A minibinder against a nickel/cobalt transporter regulator

A phenylalanine lay exposed on a strand of the target, the nickel/cobalt transporter regulator from Rhodospirillales, in a site it shared with a valine, an isoleucine and several polar residues. A helical minibinder of 76 residues was mutated against this site, each time starting from the best design so far, called the working design. All structures and binding outcomes were computed predictions, with no experimental measurements behind them.

Target sequence: MLRFMGHAVLAAALLLAPASASATESFVDGLEDVPLMVGLDPLPDRSVVFDKPNGRIVESYAAGAVRRAEVVRFYDTTMPQLGWTGRSPAYRREGEVLRIGFEGRDGDLVVRFSLSPR

Starting binder: RRREIRDLLDEARDKIRRVPDRNVRRVFELYWEYLREQARRIDDDDDDAKRELIENLRDFRDDIDEYLRRARRRRQ

This is the structural model for those sequences.
């Protein structure tokens, strides 16, 4: 008798638990609308924000033991979901361009986030 | 008034070259490029847009000058 099929649905719902850790707000310094990939830590001493009424300029850095390909994949996947167009190394939304660059090597990477008006 | 815009852009560029911190210099360079692009896009007969750009360029010059003044103090 198939009386226990309902319990599998509950287990599937638990696997869909909203990844509450992914709801943790981690954003690029000076860019509250750009998420920071897990595994990167901000470098605030290198980061500069220059806001003007006619546009914002942000140069922010983050570092981590990650690979360039992982960062590219994350932002190419994530940025369209947030309304940006384009792909690595440049994303566009409204009057802004976000460019993502790299220093260092895989496993010891510094990621540069450059936002400017276009 | 395009001569004044060009002179202000040149003045700002020269001041930016003297910025000692490379991260600040890069940010000023990006904003300078933005203002230069605005200058290129303005129609010759749009006097309001030209006046607004001149005001923005003068404000930018003042920002660079203030930064350079503060940077000099920190070194002392």
């Amino acid at each position: 008798m198939l009386r226990f099929m309902g319990h599998a649905v509950l287990a599937a719902a638990l696997l869909l638990a909203p990844a509450s850790a992914s709801a943790t707000e981690s954003f690029v310094d000076g860019l509250e609308d750009v998420p920071l990939m897990v595994g990167l830590d901000p470098l605030p001493d290198r980061s500069v924000v220059f806001d003007k009424p006619n546009g914002r300029i942000v140069e922010s850095y983050a570092a981590g033991a990650v690979r360039r390909a992982e960062v590219v994949r994350f932002y190419d996947t994530t940025m369209p979901q947030l309304g940006w167009t384009g792909r690595s190394p440049a994303y566009r939304r409204e009057g802004e361009v976000l460019r993502i660059g790299f220093e260092g090597r895989d496993g010891d990477l510094v990621v540069r986030f450059s936002l400017s008006p276009r | 008034r395009r001569r004044e815009i060009r002179d202000l852009l040149d003045e700002a560029r020269d001041k930016i070259r003297r910025v000692p911190d490379r991260n600040v210099r890069r940010v000023f360079e990006l904003y300078w490029e933005y203002l230069r692009e605005q200058a290129r896009r303005i129609d010759d007969d749009d006097d309001d847009a030209k006046r607004e750009l001149i005001e923005n360029l003068r404000d930018f010059r003042d920002d660079i000058d203030e930064y350079l003044r503060r940077a000099r103090r920190r070194r002392q």

1. R13A shortened an arginine in the binder's first helix that had no lasting contact with the target. Predicted binding after the mutation was on par with that of the starting design, which was retained. The alanine made no contact either.

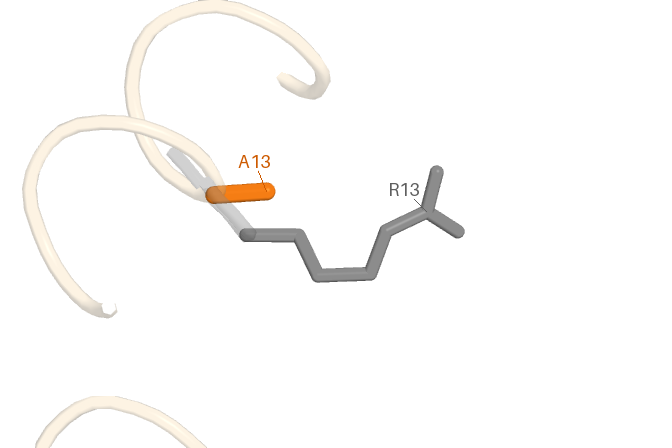
R13A is shown with no target residue near enough to draw, in the close-up colours of gray for old side chains, orange for new ones and blue for target residues. In every panel, a dashed line is a polar contact in that particular model; a bond that most other predictions lack is treated as absent in the text.

2. R73A removed another arginine that did not engage the target, this time in the third helix. Set against the working design, the variant was modelled as an equivalent binder and was not kept. Ala73 stayed clear of the target, while binder Tyr31 and Tyr34 lost their packing against target Asn54 and Arg118, respectively, at no evident cost.

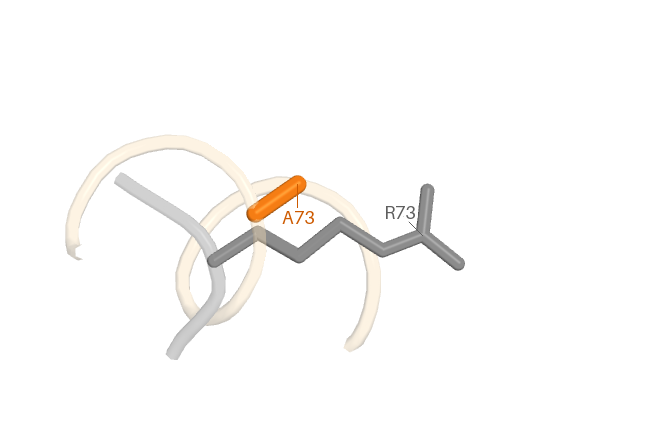
R73A is shown with no target residue within drawing range.

3. V27F and L30N changed two second-helix residues that both touched target Ile57 and Glu59, with Val27 also reaching Val48 and Phe50. The pair was predicted to reduce affinity and was discarded. No reliable pose emerged. Phenylalanine may have crowded a snug position, or asparagine may have suited the nonpolar Ile57 poorly, but the effects could not be separated.

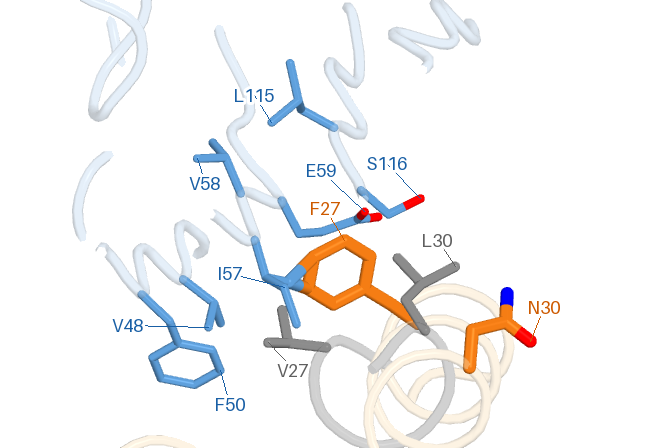
V27F and L30N are shown among target residues including Val48, Phe50, Ile57 and Glu59.

4. R26Q replaced a second-helix arginine that lay against target Glu59 and formed a salt bridge with it, close to the like charge of target Arg112. The mutation left computed binding essentially unchanged, and Arg26 stayed. Gln26 found no steady partner, and the binder sat differently. Losing an attraction and a repulsion together may have balanced out, although the altered pose made that uncertain.

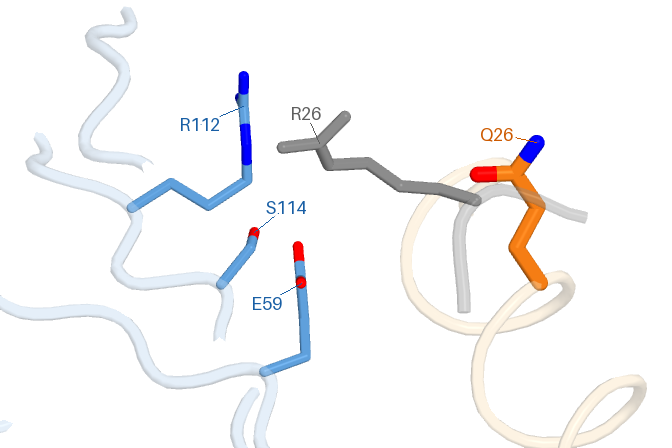
R26Q is shown with target Glu59, Arg112 and Ser114.

5. E37R reversed the charge of a second-helix glutamate that had no stable partner on the target. The prediction placed the variant above the working design, which it replaced. Arg37 hydrogen-bonded to the backbone of target Pro117 and Arg118. Binder Arg41 also gained a bond to the Arg118 backbone, while binder Asn23 lost its bond to the backbone of target Arg46. A long, positive donor probably suited the backbone oxygens at the end of the target chain better than an acid did.

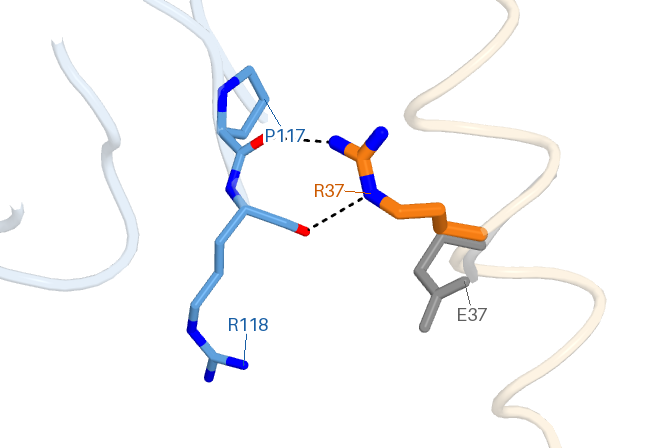
E37R is shown with target Pro117 and Arg118.

6. D63G removed a third-helix aspartate that rested on target Phe50 and formed a salt bridge with Lys52. Predicted binding was far worse than that of the working design, so Asp63 remained. The variant could not be placed on the target with confidence. Loss of both contacts was a likely cause, and glycine may also have loosened the helix.

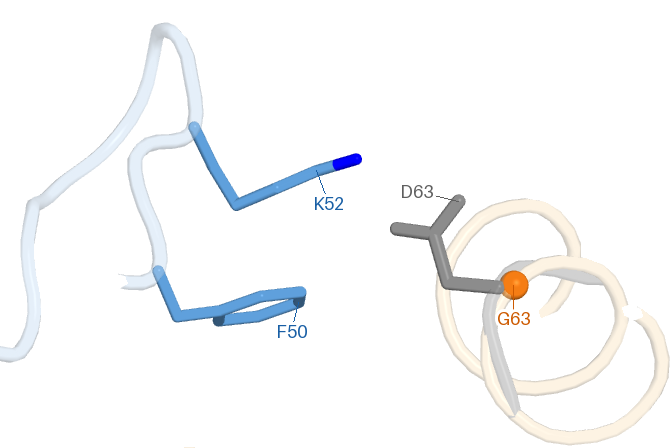
D63G is shown laid onto the earlier design's pose, with target Phe50 and Lys52.

7. Y34F and R74A came together. Tyr34, in the second helix, touched target Pro117 and hydrogen-bonded to the Asn54 backbone, whereas Arg74, in the third, had no regular contact. The variant was modelled as a stronger binder than the working design, and both mutations were carried forward. Phe34 gave up the hydrogen bond and lay against both Asn54 and Pro117, while Ala74 remained free. A less polar ring plausibly fitted this surface better, though neither mutation was tested alone.

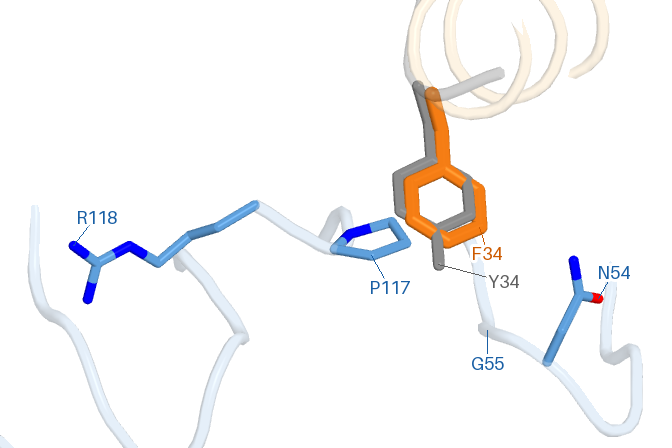
Y34F is shown with target Asn54, Gly55, Pro117 and Arg118.

8. F28T and F60A replaced two rings, on the second and third helices, that both met target Phe50. The change was computed to reduce affinity greatly and was rejected. The model gave no dependable pose. The small side chains probably left Phe50 uncovered and may have disturbed packing between the binder's helices, but the share of each was unknown.

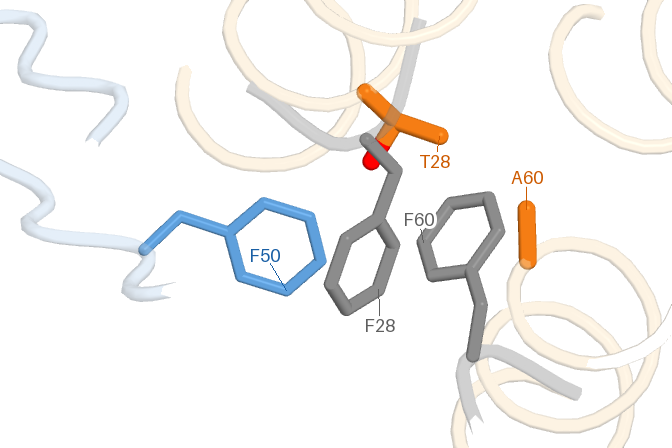
F28T and F60A are shown with target Phe50.

9. L35R altered a second-helix leucine that only grazed target Asn54. The mutation weakened predicted binding and was dropped. Arg35 hydrogen-bonded to Asn54 and the backbone of target Pro53, but binder Tyr31 lost its bond and packing with Asn54, and binder Arg41 lost its bond to target Arg118. The new bonds apparently displaced more useful interactions.

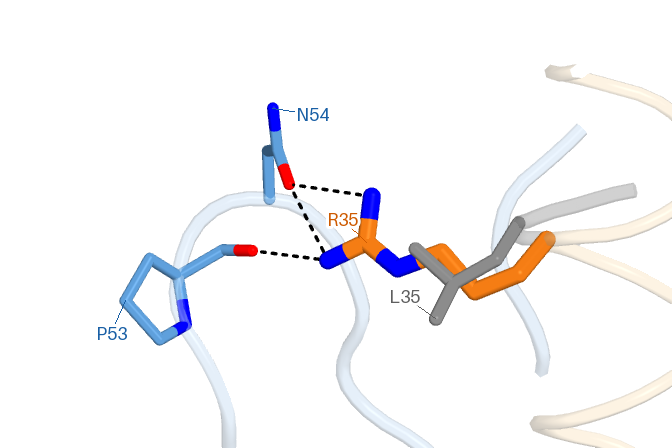
L35R is shown with target Pro53 and Asn54.

10. F60L exchanged the third-helix ring that lay against target Phe50 for leucine. The calculation put this variant far below the working design, which stood. Leu60 had no steady contact with the target. Binder Val27 lost target Glu59 and binder Arg41 lost its bond to target Arg118, although binder Phe34 now touched Arg118. Hydrophobicity alone seemed insufficient here without the reach and flat face of the ring.

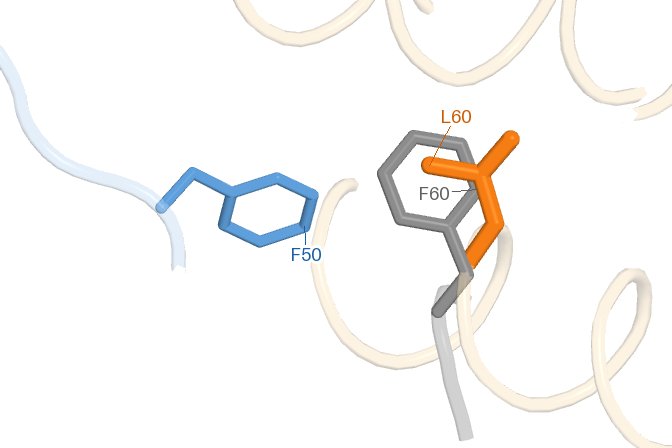
F60L is shown with target Phe50.

11. N23T changed an asparagine, early in the second helix, that leaned on target Arg46. Predicted binding was better than that of the working design, and the mutation was adopted. Thr23 restored the hydrogen bond to the Arg46 backbone and nestled against target Arg46, Val48 and Glu59. With a hydroxyl and a methyl on one branched carbon, threonine probably matched a spot offering both polar backbone and nonpolar surface.

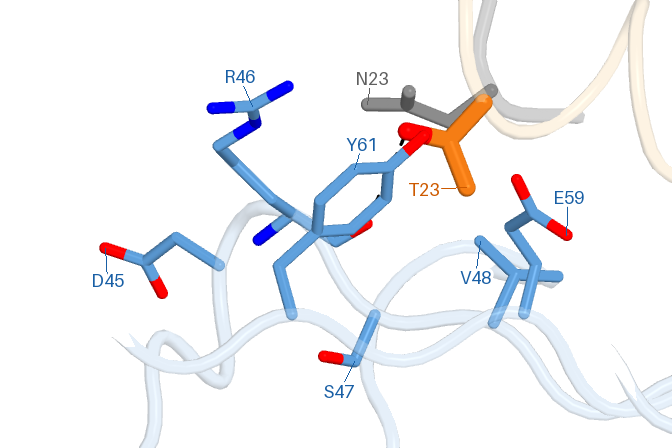
N23T is shown among target residues including Arg46, Val48 and Glu59.

12. N56Q and R75A both fell in the third helix, where Asn56 just brushed target Asn54 and Arg75 had no consistent contact. Compared with the working design, the variant was a binder of similar predicted strength and was set aside. The longer Gln56 touched and hydrogen-bonded to Asn54, while Ala75 met nothing. The new bond may merely have replaced bonds to water.

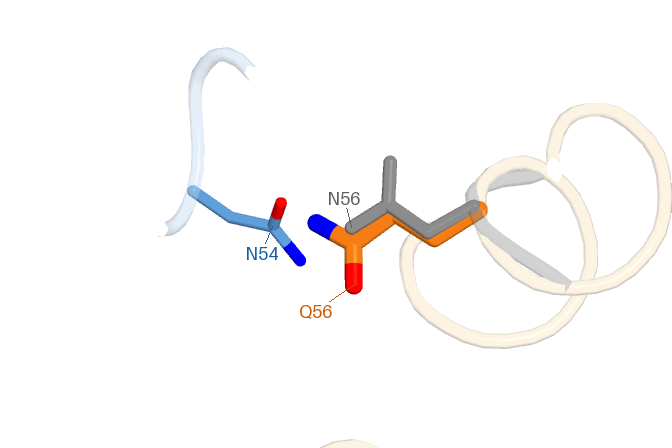
N56Q is shown with target Asn54.

13. Y31S shortened a second-helix tyrosine that spanned target Phe50, Lys52, Asn54 and Ile57 and hydrogen-bonded to Asn54. In the modelled complex this was a strongly affinity-reducing change, and Tyr31 was retained. Ser31 touched only Phe50, and binder Asp59 lost its salt bridge to Lys52. Serine kept a hydroxyl but presumably could neither reach Asn54 nor fill the space left by the ring.

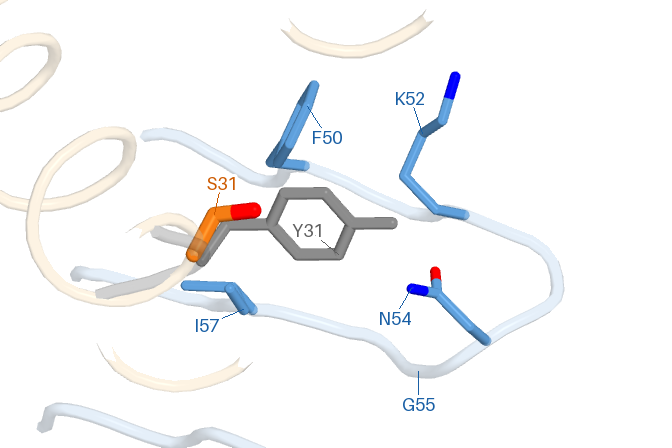
Y31S is shown with target Phe50, Lys52, Asn54, Gly55 and Ile57.

14. E29A removed a second-helix glutamate with no lasting target contact, and N56Q again lengthened the asparagine that skimmed target Asn54. Together they left expected binding about the same, and neither was kept. Ala29 made no contact, and Gln56 once more packed against and bonded to Asn54, suggesting that this interaction added little.

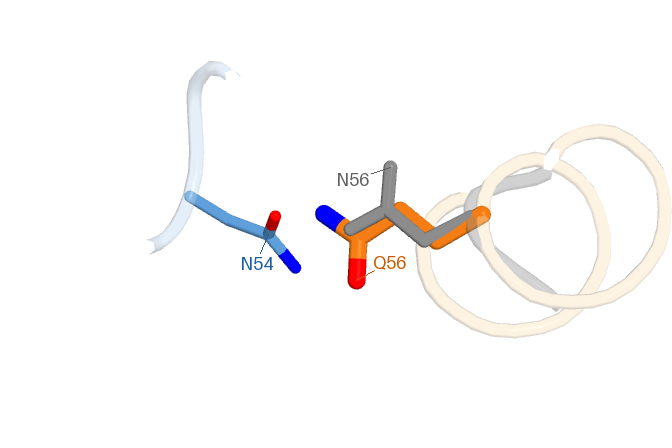
N56Q is shown beside target Asn54.

15. R37A cut back the second-helix arginine that hydrogen-bonded to the backbone of target Pro117. The prediction ranked the variant below the working design, so Arg37 stayed. Ala37 no longer engaged the target. This suggested that the benefit of E37R had involved the arginine itself, beyond simply removing an acid.

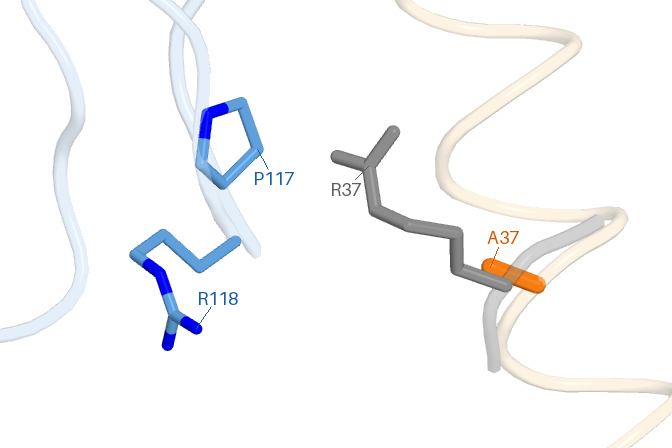
R37A is shown with target Pro117 and Arg118.

16. R17A replaced a first-helix arginine that lay away from the target. Computed binding was comparable to that of the working design, which was left as it was. Ala17 was likewise outside the interface.

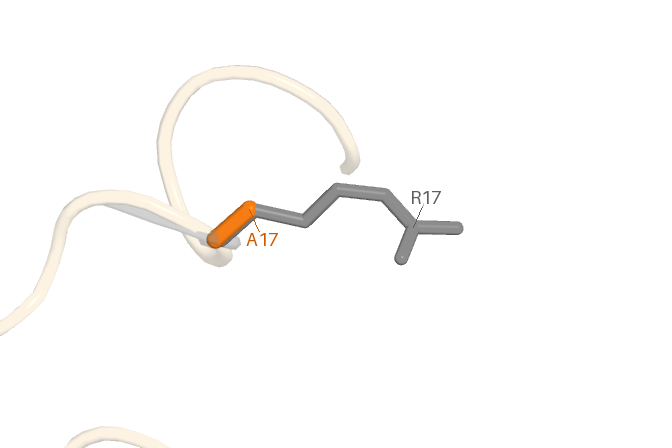
R17A is shown with no target residue close enough to appear.

The best design overall was design 11, which carried N23T, Y34F, E37R and R74A. It was predicted to bind far better than the starting binder, and its interface was modelled with confidence.

Final binder: RRREIRDLLDEARDKIRRVPDRTVRRVFELYWEFLRRQARRIDDDDDDAKRELIENLRDFRDDIDEYLRRARRARQ

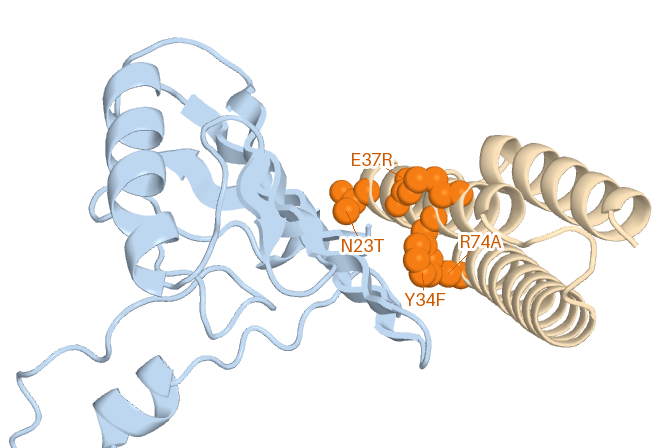
The final complex is shown with the target in pale blue, the binder in pale orange and the side chains that differ from the start as orange spheres.

The predictions favored a binder that surrounded target Phe50 with aromatic rings. Binder Tyr31 and Phe60 each had support from a single mutation, and Phe28 only from a paired one. Beside them, Asp63 was favored, touching Phe50 and pairing with target Lys52, while the aliphatic Val27 and Leu30, tested only together, covered target Ile57. At the edges, the models preferred a compact threonine at binder position 23, against target Arg46 and Val48, and an arginine at 37 that reached the target's terminal backbone. Less certainly, they preferred phenylalanine at 34, against target Pro117.

The predictions argued against shrinking the central rings, placing glycine at binder position 63, combining a bulky residue at 27 with a polar one at 30, or introducing an arginine at 35 that might compete with Tyr31. Trimming charged residues outside the interface or adding a hydrogen bond from position 56 brought no clear predicted gain.